The target is a DUF4358 domain-containing protein from Paenibacillus, or possibly one domain of it: MKELDISNIKEHYSGVTVSDVSSAKVFVSTDGTAREFAIIEANSPQSADIIQSAISSYYNELMNKYQSENAEEYEHLRGYYIHRTRNYVILTISDSTGSGNQLVESYLDKINYDKRA

The starting binder is a 125-residue nanobody: QVQLVESGGGSVQAGGSLRLSCAASGSIRSFLLMGWFRQAPGKEREGVAALAVYTGNTYYANSVKGRFTVSLDNAKNTVYLQMNSLKPEDTALYYCAAAYSMSFLNLEKELYDYWGQGTQVTVSA

In silico complex, binder last:
């Protein structure tokens, strides 16, 4: 996997600009699969809504592309997981939804970030 | 703290219709997923319908597909479940639920973070 430069975030997630983002780690596959891991901290709740909308649209577009091109990769996309907590928006596309959820939980514990109470 | 309050339950004859409402005390836009669940006596709570807040995509259990419709009114901060062609087996306590997560398992109760108190739906033969 390869880390995207934050300056390229608008090209990757249409509708998000650098000014929406306080911090981001975005990793994409380099082997032609749809695997992805993104943790984006928004500058405000309003920016988090924008990022959440952009990530949801991005995922839908990815599903549409792979549904017509490759059934195997389309099945990998079914292992997606999207999570929002406060100003964080997180996307994982991995082997399963369970693996994505565990990864998100581990990251949030590491940064002492509570799930919404 | 977000609270979810269901309304619109009641008794109806088979073939009838009901519309359930779920009002949220906080903004629904902070959630990724809104869902409706139901529980009949002696059974496990099961997912009925779900709506992805930002895309509008809807998901249904096979047992209700074509009969039930989930929808969202952002201005009223309210989610609806329109239930048509009701059958006695639809008799249950219906719960509204909300999640900060979204996945393909969008009808699984474990994905959801907040729950209402439930509203009873009774369908007589």
């Amino acid at each position: 996997m390869k880390e995207l430069d934050i300056s390229n975030i608008k090209e990757h997630y249409s509708g998000v600009t650098v000014s929406d983002v306080s911090s981001a780690k975005v990793f994409v596959s380099t082997d032609g699969t749809a695997r992805e891991f993104a943790i984006i901290e928004a500058n405000s709740p309003q920016s988090a809504d924008i990022i959440q909308s952009a990530i949801s649209s991005y995922y839908n577009e990815l599903m549409n592309k792979y549904q017509s091109e490759n059934a195997e990769e389309y099945e990998h996309l079914r292992g997606y997981y999207i999570h929002r907590t406060r100003n964080y928006v997180i996307l994982t596309i991995s082997d399963s939804t369970g693996s994505g959820n565990q990864l998100v939980e581990s990251y949030l514990d590491k940064i002492n970030y509570d799930k919404r109470a | 703290q977000v609270q979810l309050v269901e309304s619109g339950g009641g008794s109806v004859q088979a073939g009838g219709s009901l519309r359930l409402s779920c009002a949220a005390s906080g903004s629904i836009r902070s959630f990724l997923l809104m869902g409706w669940f139901r529980q009949a006596p002696g059974k496990e709570r099961e997912g009925v319908a779900a709506l992805a807040v930002y895309t509008g995509n809807t998901y249904y259990a096979n047992s209700v597909k074509g009969r039930f419709t989930v929808s969202l009114d952002n201005a009223k901060n309210t989610v609806y479940l329109q239930m048509n062609s009701l059958k006695p087996e639809d008799t249950a306590l219906y719960y509204c639920a909300a999640a900060y997560s979204m996945s393909f398992l969008n009808l699984e109760k474990e994905l959801y973070d907040y729950w209402g108190q439930g509203t009873q739906v009774t369908v007589s033969a």

The site combines a helical surface on the target (D49, Q52, S53, S56, S57, N60, R78 and T97) with a strand running from Y80 to R84. The nanobody's CDR1 and CDR2 sit mainly against the helix around target Q52, while CDR3 pairs backbone to backbone with the strand. Numbering is sequential along each chain and follows no antibody scheme.

Every structure and binding effect here is computed, and nothing has been measured. Each round mutates the parent, meaning the best nanobody so far, and is judged against it.

We begin in CDR1 with L32I, where the leucine packs against target Q52 and I82. For this variant, predicted binding deteriorates, and the parent stays. The model cannot place the complex reliably. Isoleucine is just as hydrophobic as leucine, so the difficulty may be its shape, which branches closer to the backbone.

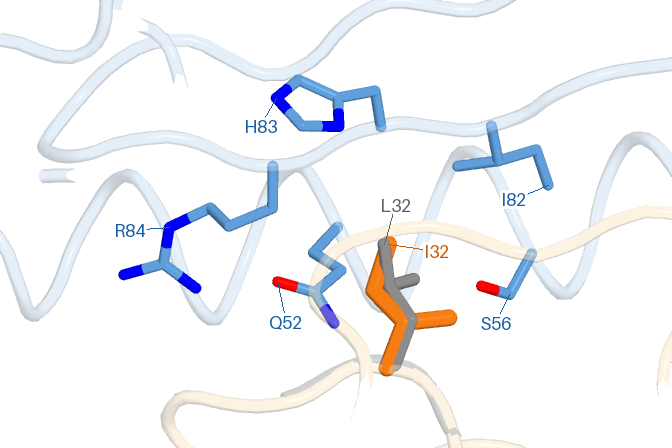
L32I beside target Q52, I82 and H83, with the old side chain gray, the new one orange and target residues blue. Dashes in these pictures mark polar contacts in a single prediction; only those that persist from model to model count as bonds in the text.

Round 2 pairs L32D, at that same leucine, with L111G, at a CDR3 leucine that only grazes target Y81. The interaction is predicted to be strongly disfavoured, and both mutations are dropped. No dependable pose emerges. A charge beside target I82 could be costly, as could a looser CDR3, but the two effects cannot be separated.

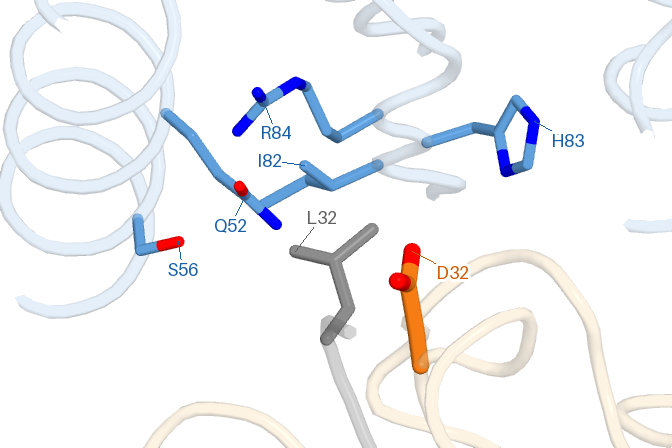
L32D with target Q52, S56, I82, H83 and R84.

Round 3 makes Y100D and S103G in CDR3. The tyrosine's backbone hydrogen-bonds to that of target R84, and the serine packs on target T97. With both made, predicted binding is much poorer, so we keep the parent. The docking is uncertain. Losing a ring and adding a flexible glycine might each unsettle the segment that pairs with the target strand.

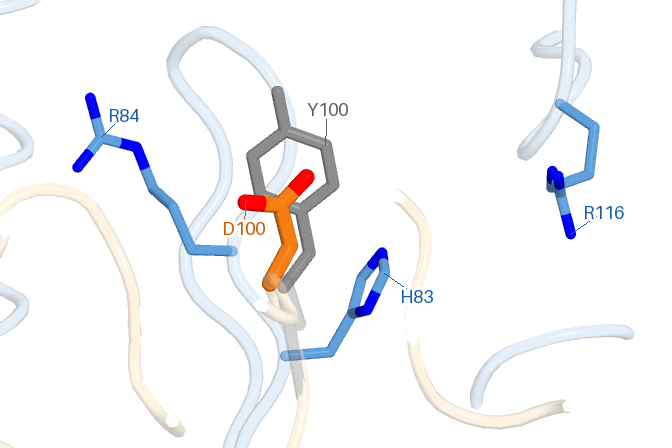
Y100D near target H83, R84 and R116.

Next comes F104W, at a CDR3 phenylalanine lying against target M63, R78 and Y80. Relative to the parent, it weakens the modelled association and is discarded. There is no trustworthy structure to inspect, but the larger indole plausibly lacks room here.

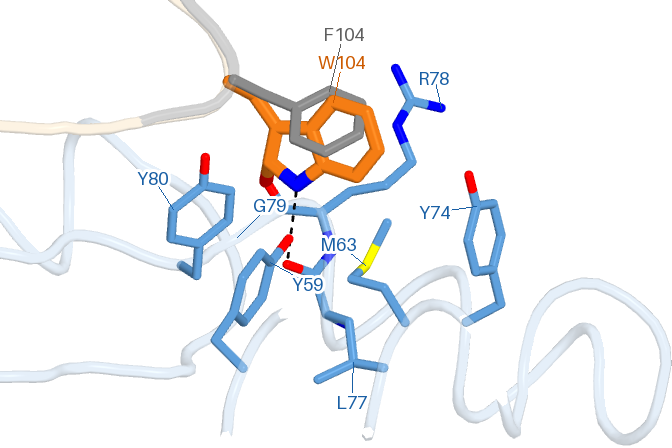
F104W among target Y59, M63, R78 and Y80.

S103T adds a methyl group to the serine resting on target T97. Predicted binding deteriorates, and the serine stays. The model settles on no clear arrangement, and the parent's contacts do not explain why so small a change matters.

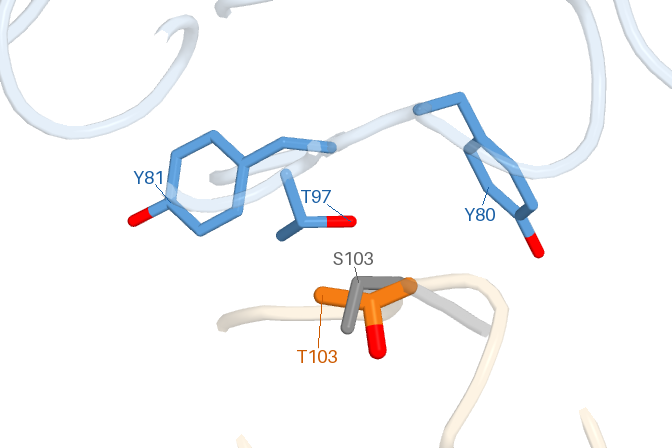
S103T beside target Y80, Y81 and T97.

R29E reverses the charge of a CDR1 residue that brushes target D49, Q52 and R84. The interaction is expected to be disfavoured, so the arginine is retained. The pose becomes doubtful. One possible reason is that glutamate turns a loose attraction to target D49 into repulsion.

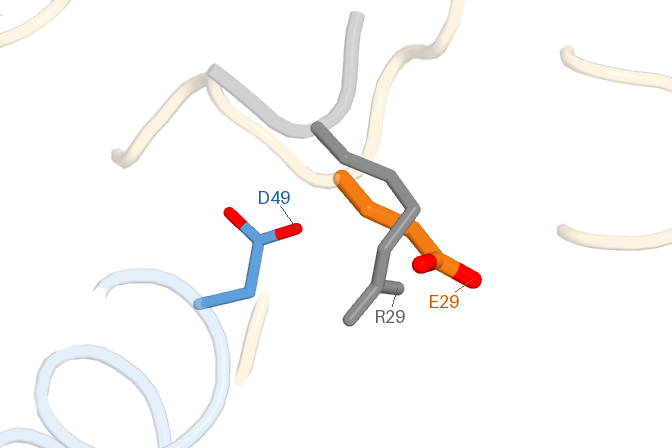
R29E and target D49.

Round 7 is Y100F, which removes the hydroxyl from the tyrosine paired with target R84. Predicted binding is comparable, and the parent stands. Phenylalanine keeps the same backbone hydrogen bonding, which suggests that the hydroxyl contributes little.

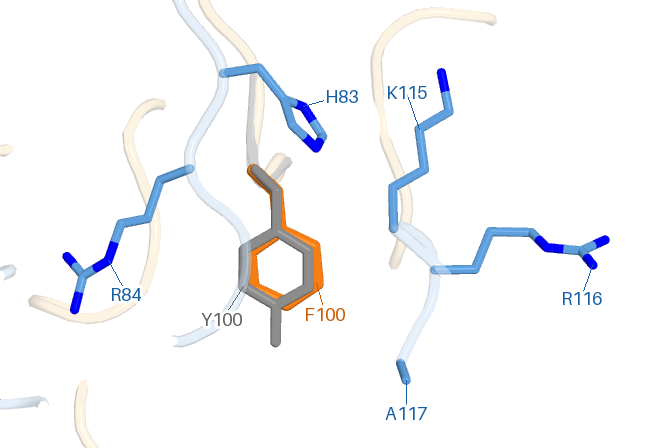
Y100F with target H83, R84, K115 and R116.

M102W changes a CDR3 methionine that packs on target Y80 and bonds, backbone to backbone, with target I82. It greatly weakens the predicted association and is set aside. The nanobody has no well-defined position. A broad, rigid ring may be unable to fit without prising the paired backbones apart.

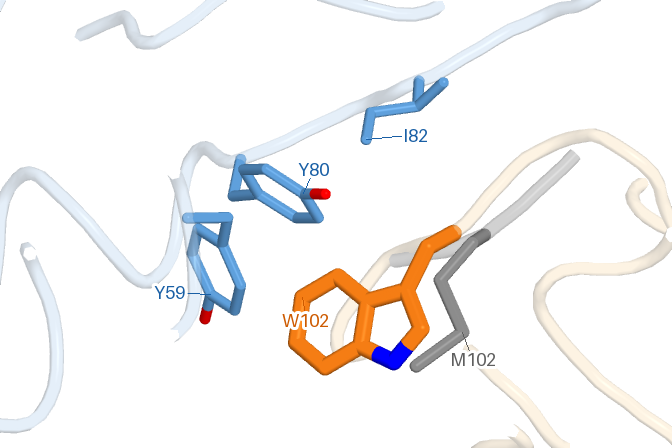
M102W against target Y59, Y80 and I82.

F104A removes the ring that touches target M63, R78 and Y80. For this variant, predicted binding improves, and it becomes the parent. The alanine touches only target R78, but the nanobody's S103 gains a backbone hydrogen bond to target Y80, and its D113 forms a salt bridge with target R116. Taken with the tryptophan result, this suggests that bulk at 104 keeps CDR3 from settling against the strand.

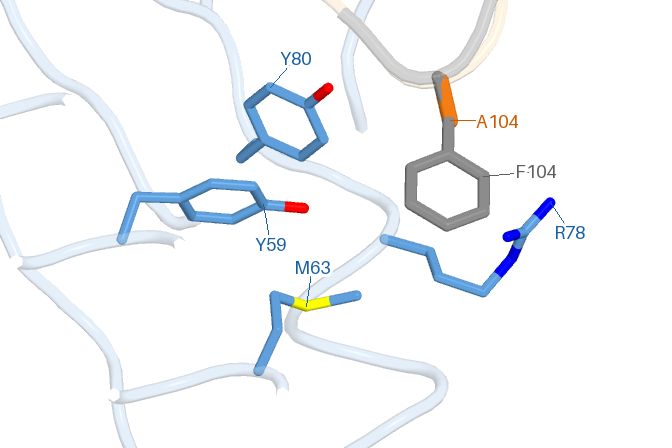
F104A with target Y59, M63, R78 and Y80.

Round 10 makes S101P. This CDR3 serine hydrogen-bonds to target Y81 and H83 and also packs on Y81. The interaction is predicted to be heavily disfavoured, and the parent is unchanged. No convincing complex forms in the model. Proline has neither a hydroxyl nor a backbone NH, and its ring probably distorts the strand pairing on either side.

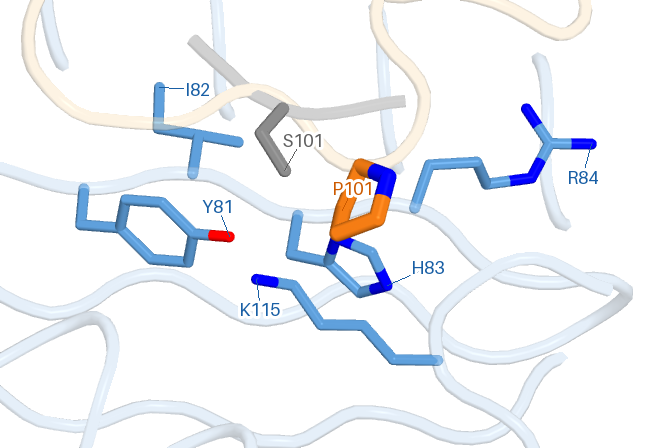
S101P, laid onto the earlier design's pose, near target Y81, I82, H83 and R84.

S103V replaces the serine that now bonds to target Y80 through its backbone while packing on target T97. If it is made, predicted binding is much poorer, so it goes no further. The placement is again unreliable. Valine can in principle make the same backbone bond, and the contacts offer no clear explanation.

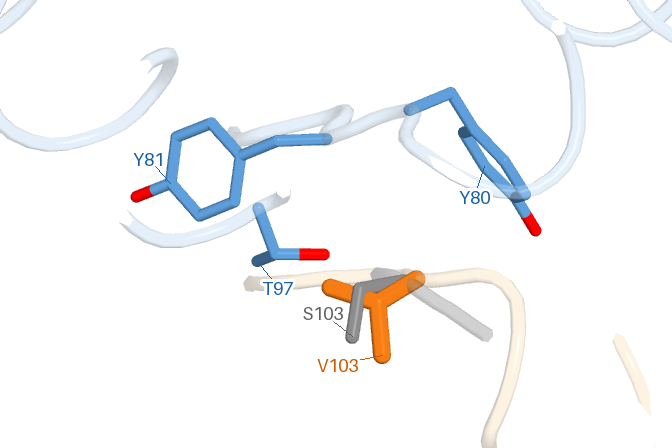
S103V beside target Y80, Y81 and T97.

A104P changes the alanine touching target R78. Relative to the parent, it sharply weakens the modelled association, and the alanine stays. The binding geometry is unresolved. Proline is fairly small, so its restriction of the backbone is a likelier cause than its bulk.

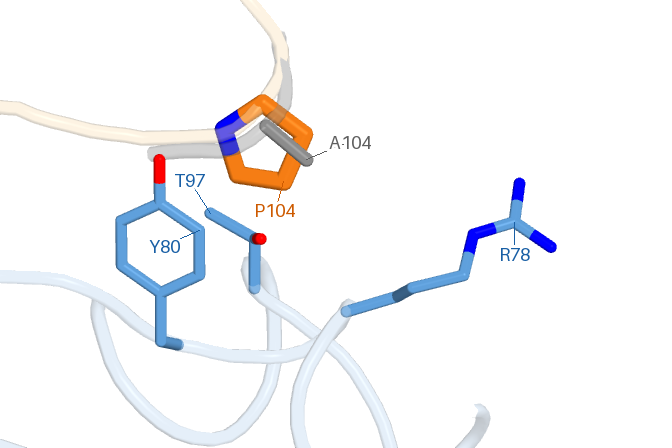
A104P near target R78, Y80 and T97.

Round 13 combines Y54H with S103I. In the parent, the CDR2 tyrosine hydrogen-bonds to target D49 and packs on target Q52 and S53, while the serine contacts target Y80 and T97. Predicted binding improves, and both mutations are carried forward.

The histidine keeps the packing but hydrogen-bonds to target Q52 in place of D49. The isoleucine keeps the serine's contacts and adds packing on target Y81. The backbones of nanobody R29, S30 and F31 also gain bonds to target Q52, although nanobody S101 lets go of target Y81 and the salt bridge to target R116 is lost.

A smaller ring may let CDR1 gather around the glutamine, and isoleucine may reach Y81 where threonine and valine are too short. Neither mutation is tested alone, so the credit belongs to the pair.

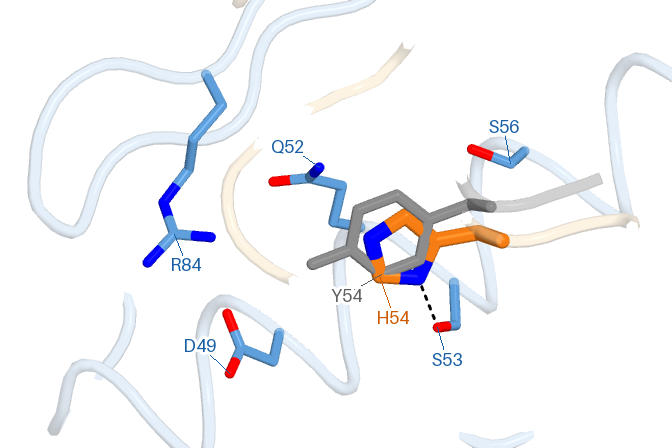
Y54H with target D49, Q52, S53 and S56.

L32N alters the leucine that now packs against target Q52, I82 and H83. The interaction is predicted to be favoured, and this variant becomes the parent. Asparagine trades that packing for a hydrogen bond to target Q52, while the backbone bonds from nanobody R29 to target Q52 and from nanobody Y100 to target H83 disappear. A neutral amide seems to suit the glutamine, since it can both donate and accept hydrogen bonds. Isoleucine can do neither and aspartate only accepts, though both were tried on an earlier parent.

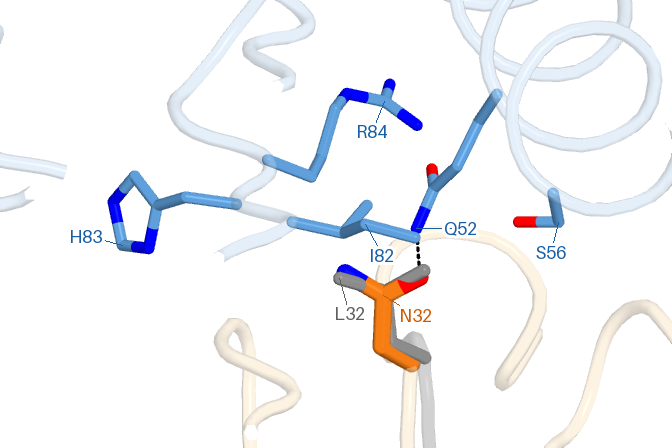
L32N beside target Q52, I82, H83 and R84.

Round 15 makes H54S and S101N. The histidine packs on and hydrogen-bonds to target Q52 and S53, and the serine bonds to target H83. With both changes, predicted binding is far poorer, and neither is kept. The model gives no credible pose. Serine may be too short to cover the helix, or asparagine too large beside the strand, and we cannot tell which.

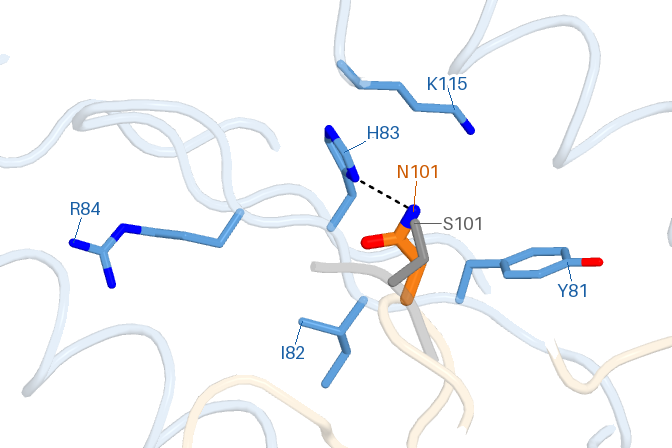
S101N with target Y81, I82, H83 and R84.

Y100W enlarges the ring of the residue whose backbone pairs with target R84. It greatly weakens the predicted association, so the tyrosine remains. The complex cannot be modelled with confidence. Since phenylalanine was tolerated earlier, the position may have room for a single ring but not a fused pair.

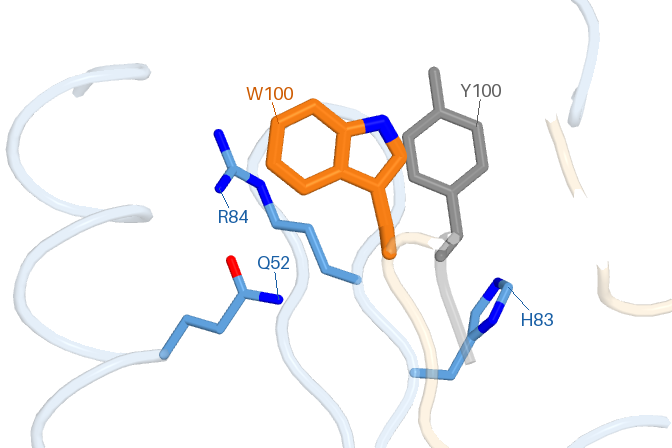
Y100W near target Q52, H83 and R84.

M102I replaces the methionine that lies on target Y80 and pairs with the backbone of target I82. Predicted binding is essentially unchanged, and we stay with the parent. Isoleucine preserves both contacts and adds packing on I82. Nanobody N32 gains a bond to the backbone of that same target residue, but nanobody I103 loses its backbone bond to target Y80. The gains and the loss appear to cancel.

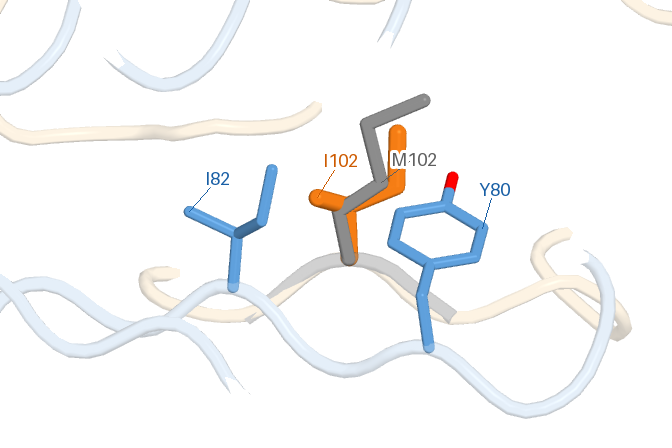
M102I against target Y80 and I82.

S30N changes a CDR1 serine that packs on target R84 and bonds through its backbone to target Q52. The interaction is predicted to be strongly disfavoured, and the serine is kept. Asparagine hydrogen-bonds to target R84, and nanobody N32 gains a bond to the backbone of target I82. However, position 30 loses its bond to target Q52, and nanobody R29 no longer packs on target D49. The new bonds may come at the price of pulling CDR1 off the helix.

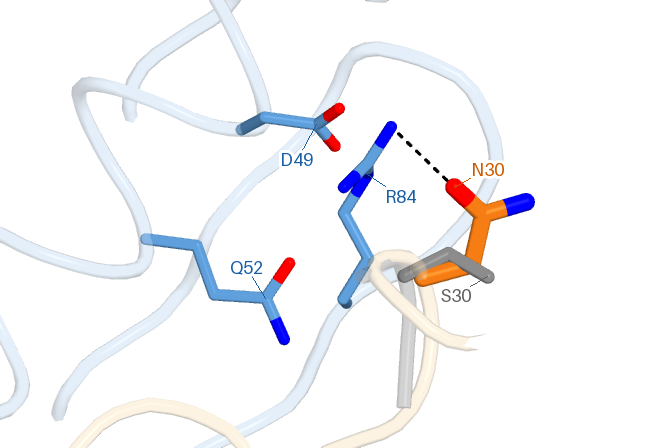
S30N with target D49, Q52 and R84.

The best design overall is the one from round 14, carrying L32N, Y54H, S103I and F104A. Its interface is modelled with confidence, and it is predicted to bind far better than the starting nanobody.

Its sequence is: QVQLVESGGGSVQAGGSLRLSCAASGSIRSFNLMGWFRQAPGKEREGVAALAVHTGNTYYANSVKGRFTVSLDNAKNTVYLQMNSLKPEDTALYYCAAAYSMIALNLEKELYDYWGQGTQVTVSA

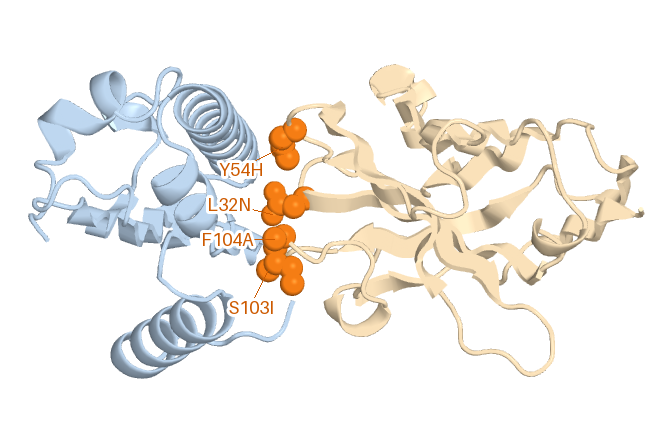
The whole final complex, with the target pale blue, the nanobody pale orange and the side chains that differ from the start as orange spheres.

On the helical side, the predictions favour a binder that surrounds target Q52 with hydrogen bonds. Here these come from the backbones of nanobody S30 and F31, a neutral amide at 32, and a histidine at 54 that also engages target S53. Arginine is preferred to glutamate at 29, near target D49, and serine to asparagine at 30. Nanobody T55 and N57 extend the contact to target S56 and N60.

Along the target strand from Y80 to R84, the predictions favour CDR3 side chains that leave the backbone pairing undisturbed. That means tyrosine or phenylalanine at 100, serine at 101 facing target H83, methionine or isoleucine at 102 over target Y80, and a small alanine at 104. Isoleucine at 103 packs on target Y81 and T97, but is supported only together with H54.

The changes to avoid are tryptophan at 100, 102 or 104, proline at 101 or 104, threonine or valine at 103, and isoleucine at 32. In these models, the target seems to reward well-seated loops more than extra side-chain bulk.